A methionine sits on an exposed helix of cyclic pyranopterin monophosphate synthase, with valines nearby and charged side chains on either side. This surface is the target for a 92-residue minibinder. All structures and outcomes here are computed, and none comes from an experiment.

Target sequence: MTDERGFSHLDSQGKARMVDVSDKDKTNREAVAAGFIGMQPDTMKLLVQGAPKGDVLAVARVAGIMAAKQTQQLIPLCHNVPLTSVSVDFSLDTFKNRVAIQATAKCTWNTGVEMEALTAVSVAALTIYDMCKAVDRGMVIGEIRLLKKTGGCSGSFDAETNI

Starting binder: GDDDDARDRRDFRPLIRFGVRLLSNIVDNDDDDDDDDEEEISDLENNEDFRQDLRGVARVYARRHGLPYNPANGEALVDEVFREAREERRRR

Predicted structure:
């Protein structure tokens, strides 16, 4: 005769199936990365004056966004992260003859997106190199770094305030 | 020598497939909420900055492959990307 154990929610291991509390660690995550590609003055002039000058930056922006989404395929130990947003922005500095590149990646997940942001900057820079290499093989990609991250296991990082 | 795929290089279909992958990457972020996906696709379709980026990619593609490009076919290529992306998502 069965007794009051009919009110138990048991499997063969009792309550072995507990909800994984890692769902409570899914938070809004943001990372901002930056870098630049430096070039000769004549190369910068062609980039600024070329119509349509936006085509180089359009191709580089698209390449950076795609690269962020494919980071796990490039960096073997990175997790697949469902990015909710990727943006890539450029600033042309005609005094220093460089294109400054900034990428922002966002997700709601249990791991950060700093590698996705860094990858976006890197591939955008490589794409500018590819587009301009016929006139300048001496371009230098540099100073690829994390500027900011928020969320995650150890909290926030901001390169401007982390001294 | 002999390149049996030479006709594919004069075709815009690889560009359109690239655009469809790009849209899929932007909207396929974590779950299967189809209502949000169609709204996101429509927002991108109506975003002139995004359309300009796609036209820039198409213009570079056309130049590299010796294909004709003008503003009218640039707009048509962008429209085709969105049409194909919606068709692909209906097949899911």
């Amino acid at each position: 005769m069965t007794d009051e154990r009919g009110f138990s929610h048991l499997d063969s291991q009792g309550k072995a199936r507990m909800v994984d509390v890692s769902d409570k660690d899914k938070t809004n995550r943001e990372a901002v990365a930056a870098g630049f590609i430096g070039m000769q003055p004549d190369t910068m002039k062609l980039l600024v004056q070329g119509a349509p000058k936006g085509d180089v930056l359009a191709v580089a922006r698209v390449a950076g966004i795609m690269a962020a989404k494919q980071t796990q395929q490039l960096i073997p130990l990175c997790h697949n992260v469902p990015l909710t947003s990727v943006s890539v922005d450029f600033s042309l500095d005609t005094f220093k003859n460089r294109v400054a590149i900034q990428a922002t990646a966002k997700c709601t997940w249990n791991t950060g997106v700093e590698m996705e942001a860094l990858t976006a900057v890197s591939v955008a820079a490589l794409t500018i190199y590819d587009m301009c290499k016929a006139v300048d093989r001496g371009m230098v990609i540099g100073e690829i770094r994390l500027l900011k991250k928020t969320g995650g296991c150890s909290g926030s990082f901001d390169a401007e305030t982390n001294i | 020598g002999d390149d049996d795929d030479a006709r594919d290089r004069r075709d815009f279909r690889p560009l359109i497939r690239f655009g469809v992958r790009l849209l899929s990457n932007i909207v396929d972020n974590d779950d299967d909420d189809d209502d949000d996906d169609e709204e996101e696709i429509s927002d991108l379709e109506n975003n002139e900055d995004f359309r300009q980026d796609l036209r820039g990619v198409a213009r570079v593609y056309a130049r590299r492959h010796g294909l004709p490009y003008n503003p009218a076919n640039g707009e048509a290529l962008v429209d085709e990307v969105f049409r194909e992306a919606r068709e692909e998502r209906r097949r899911r």

That methionine is M66. The binder's first helix lays F18 and L22 against it and neighboring V62, while N25 reaches M66 and K69. The third helix rests V57 and V60 on a nonpolar patch around target V59. It also forms salt bridges: binder D53 to target R61, binder R59 and R63 to target D55, and binder R64 to target D130.

Each design mutates the parent, meaning the best binder so far. Mutated positions always belong to the binder.

## N29S and D53W

By the model's reckoning, the N29S and D53W variant is a far weaker binder than the parent. Loop residue N29 originally packs against target P82, while D53, in the third helix, touches target A58 and pairs with R61. The variant has no reliable docked position. Trading a small anion for a bulky indole is a plausible cause, but this design cannot separate the mutations. Both are dropped.

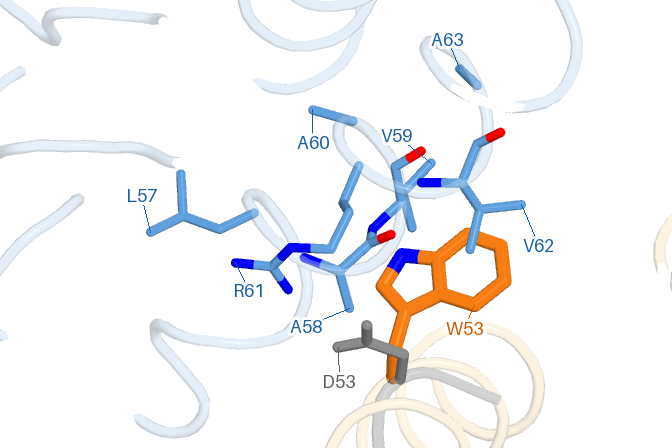
D53W laid onto the parent's pose near target A58, R61 and V62, with the old side chain gray, the new one orange and target residues blue. Only one of the repeated predictions is pictured each time, with dashes for its possible hydrogen bonds; a bond that most other predictions lack is treated as absent in the text.

## D28S

In this binder, D28S makes little difference to predicted binding. The loop aspartate has no lasting contact with the target, and serine only grazes target K69. There seems to be little to gain or lose here, and D28 stays.

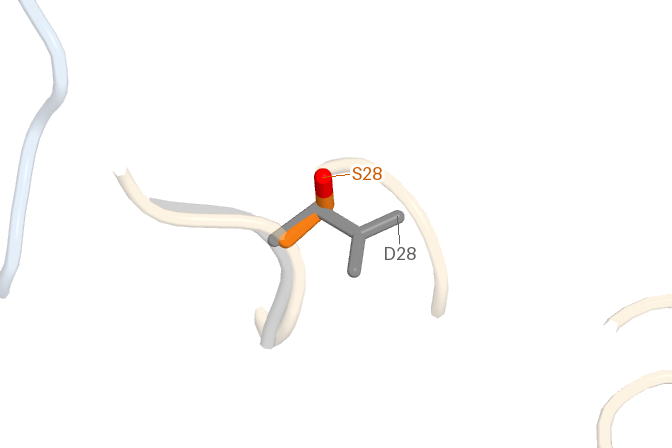
D28S, with no target residue close enough to draw.

## D30Y

Against the parent, D30Y is predicted to leave binding essentially unchanged. The aspartate, in the same loop, skims target P82, whereas tyrosine settles against target N80. A new contact need not bring a benefit, and the mutation is not kept.

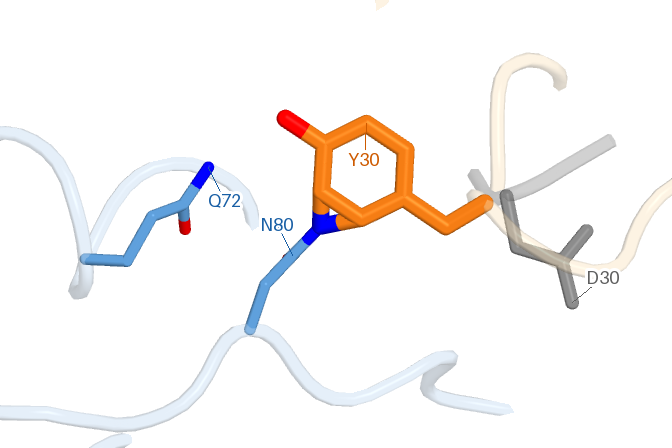
D30Y near target Q72 and N80, with the old binder laid onto the new pose.

## D53A and R63Q

Together, D53A and R63Q sharply weaken predicted affinity. Both remove charges from the third helix, where D53 pairs with target R61 and R63 with target D55. The model can no longer place the binder with confidence. The lost salt bridges may be responsible, though their shares are unknown, and the parent stands.

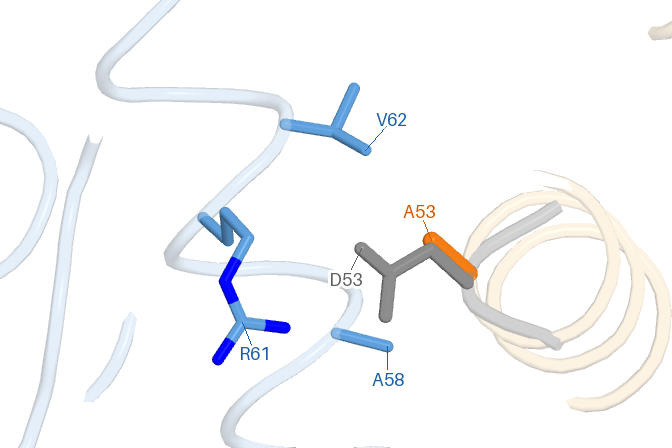
D53A laid onto the parent's pose beside target A58, R61 and V62.

## D53Y

The model rates the D53Y variant a much weaker binder than the parent. Aspartate's contacts with target A58 and R61 give way to an uncertain pose. This time position 53 changes alone, so replacing it can be enough to unsettle the complex. A large neutral ring probably makes a poor substitute for a compact carboxylate facing arginine. D53 remains.

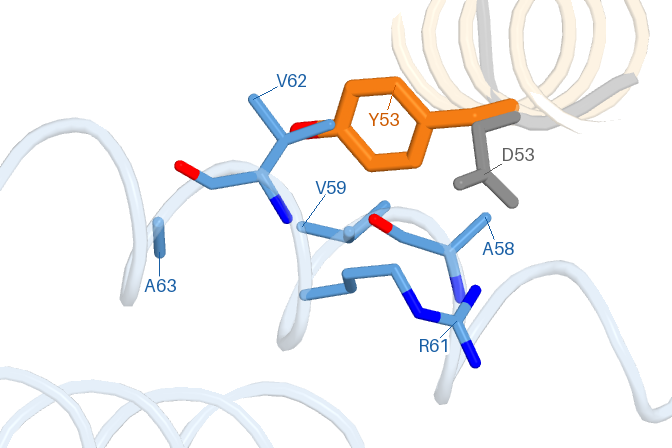
D53Y laid onto the parent's pose among target A58, V59, R61 and V62.

## R59E

Here R59E reduces predicted binding. The third-helix arginine lies against target D55 and forms a salt bridge with it; with glutamate, no convincing pose emerges. The reversal would put like charges side by side, a likely reason for the loss. The arginine stays.

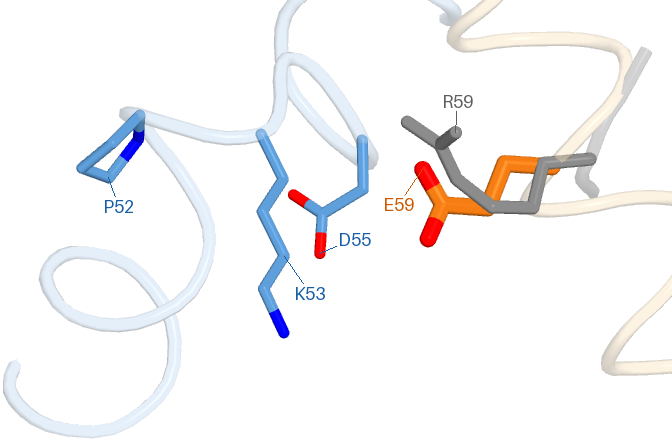
R59E with target P52, K53 and D55.

## G56A

Compared with the parent, G56A is expected to make a better binder. Glycine in the third helix only brushes target D55, A58 and V59, while alanine packs against D55. The added methyl may fill a small gap, and alanine also favors a helix more than glycine does. This design becomes the parent.

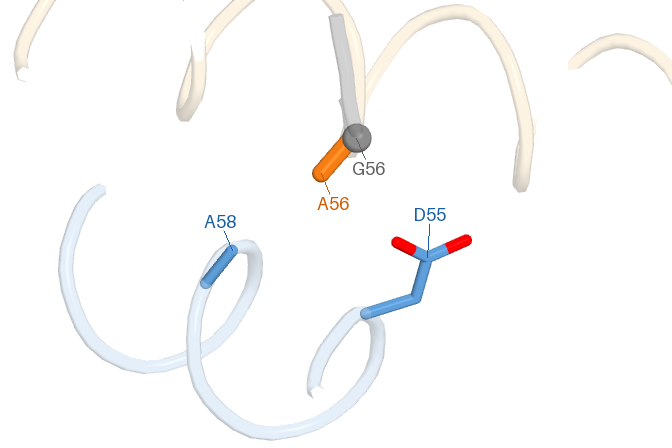
G56A next to target D55 and A58.

## R63T

As for R63T, it leaves predicted affinity about where it is. In the new parent, R63 no longer bridges to target D55 and merely grazes target A51. Threonine makes no persistent contact. The position appears peripheral in this pose, and the mutation is set aside.

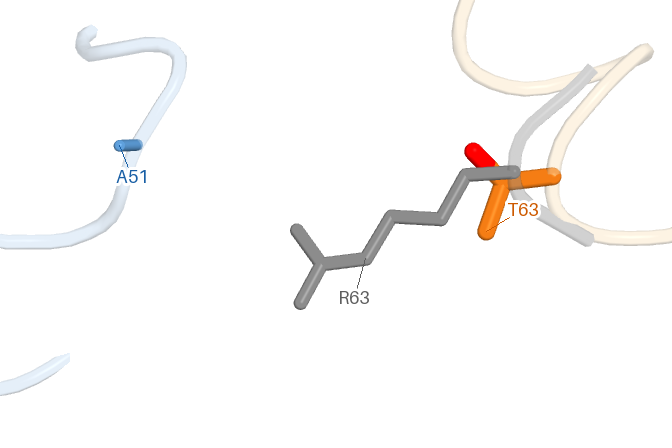
R63T near target A51.

## F18A and R21K

In the model, the F18A and R21K variant binds more weakly than the parent. On the first helix, F18 covers target V62 and M66, and R21 also leans on M66. Neither replacement keeps a stable contact. Uncovering this nonpolar patch could explain the decline, though neither mutation can be blamed alone. Neither is retained.

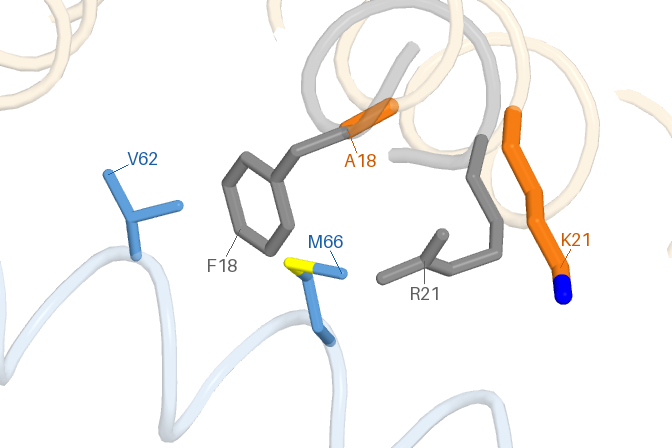
F18A and R21K opposite target V62 and M66.

## L22R

L22R lowers this binder's computed binding strength. Leucine sits against target V62 and M66. Arginine keeps M66 and reaches target Q70, adding a backbone hydrogen bond, but the binder shifts and both position 22 and F18 lose V62. The polar contact apparently fails to compensate for bringing a long, charged side chain onto a greasy surface. The parent is unchanged.

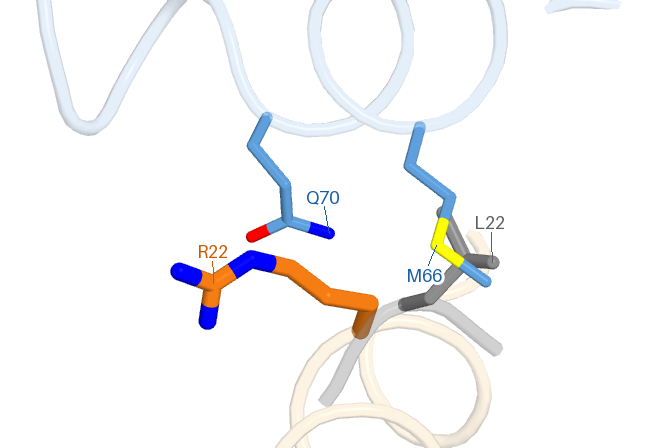
L22R by target M66 and Q70, with the old binder laid onto the new pose.

## D53E

Relative to the parent, D53E is predicted to give a far poorer binder. In the current pose, D53 pairs with target R61 and packs on V62. Glutamate preserves the salt bridge but loses the packing. Charge alone is evidently insufficient: the position seems to need aspartate's short reach as well, although the contacts hardly explain so large a drop. D53 is kept.

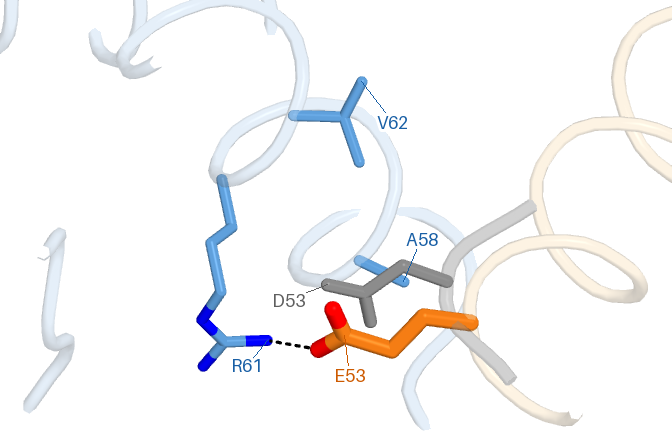
D53E beside target A58, R61 and V62.

## L22I and D30P

The pairing of L22I and D30P improves predicted affinity. Isoleucine holds target M66 but gives up leucine's contact with V62, and proline packs on target N80 where aspartate only skimmed P82. Elsewhere, binder I26 gains target I65 and M66, and binder N29 packs on P82, while F18 leaves V62 and M66.

The grip thus moves toward the end of the first helix and its loop. Proline may stiffen that loop, but the gain belongs to the pair, and both mutations go forward.

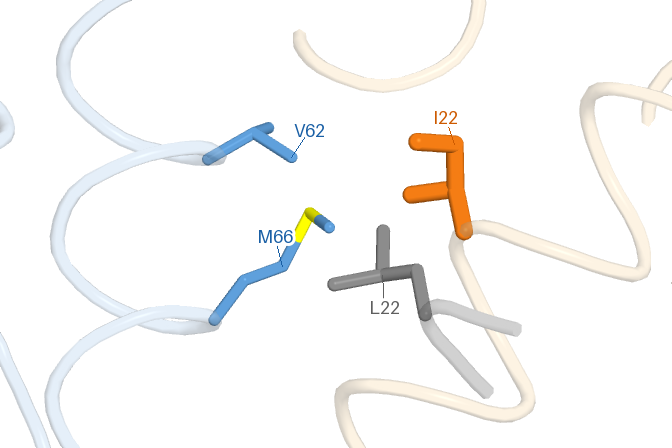
L22I with target V62 and M66.

## N25I

By the model's estimate, the N25I variant is a stronger binder than the parent. Asparagine, on the first helix, touches target M66; isoleucine packs on both M66 and Q70. A branched hydrocarbon probably suits methionine better than a polar amide does. Binder D28 also gains a backbone hydrogen bond with target K69, and N29 bonds to the backbone of target L83, though binder E40 loses its salt bridge to K69. This is the new parent.

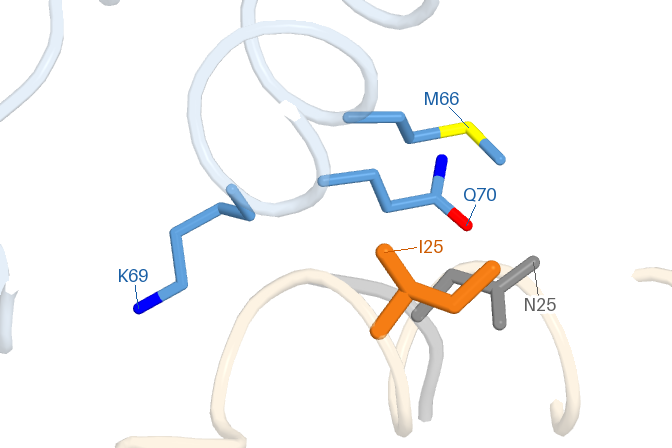
N25I among target M66, K69 and Q70.

## V60T

In this binder, V60T scarcely alters predicted binding. The third-helix valine contacts target D55, V59 and M131, and threonine keeps the latter two. Their similar branched shapes may explain why a hydroxyl is tolerated. V60 stays.

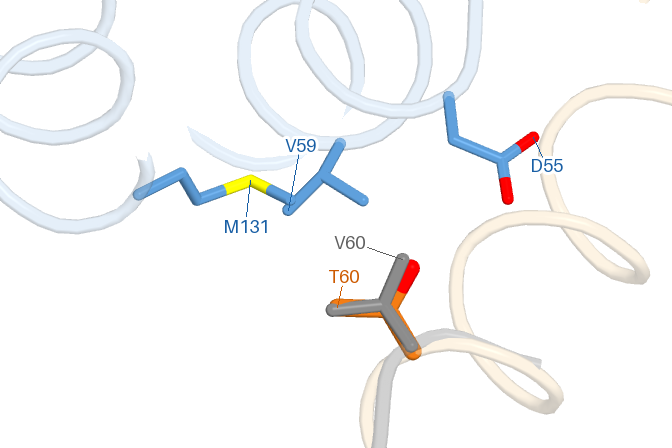
V60T against target D55, V59 and M131.

## A56S

Set against the parent, A56S is predicted to bind about equally well. Serine keeps alanine's packing on target D55 and adds a hydrogen bond to it. That bond may only repay the cost of shedding water, so alanine remains.

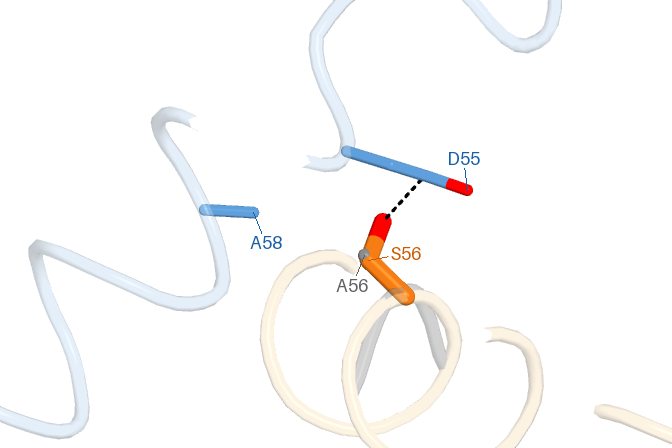
A56S beside target D55 and A58.

## What the target wants

The best design carries L22I, N25I, D30P and G56A. It has a confidently modelled interface and is predicted to bind far better than the starting binder.

Final binder: GDDDDARDRRDFRPLIRFGVRILSIIVDNPDDDDDDDEEEISDLENNEDFRQDLRAVARVYARRHGLPYNPANGEALVDEVFREAREERRRR

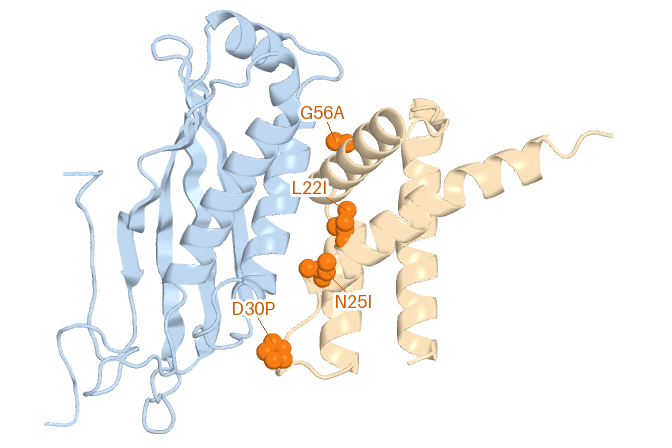
The final complex, with the target pale blue, the binder pale orange and side chains that differ from the start as orange spheres.

The predictions favor nonpolar side chains around target M66, supplied by binder I22, I25 and I26. The following loop runs along target N80 to L83, with P30 packing and N29 hydrogen bonding, while target K69 takes hydrogen bonds from this stretch.

On the third helix, they favor aspartate at 53 facing target R61, arginine at 59 facing target D55, and a small residue, alanine or serine, at 56. Binder V57 and valine or threonine at 60 cover the patch around target V59, and binder R64 pairs with target D130, though 57 and 64 are never varied. Positions 28 and 63 tolerate the single changes tried.

The predictions argue against replacing D53, even with glutamate, reversing the charge at 59, putting arginine at 22, or stripping the binder's cover from target M66.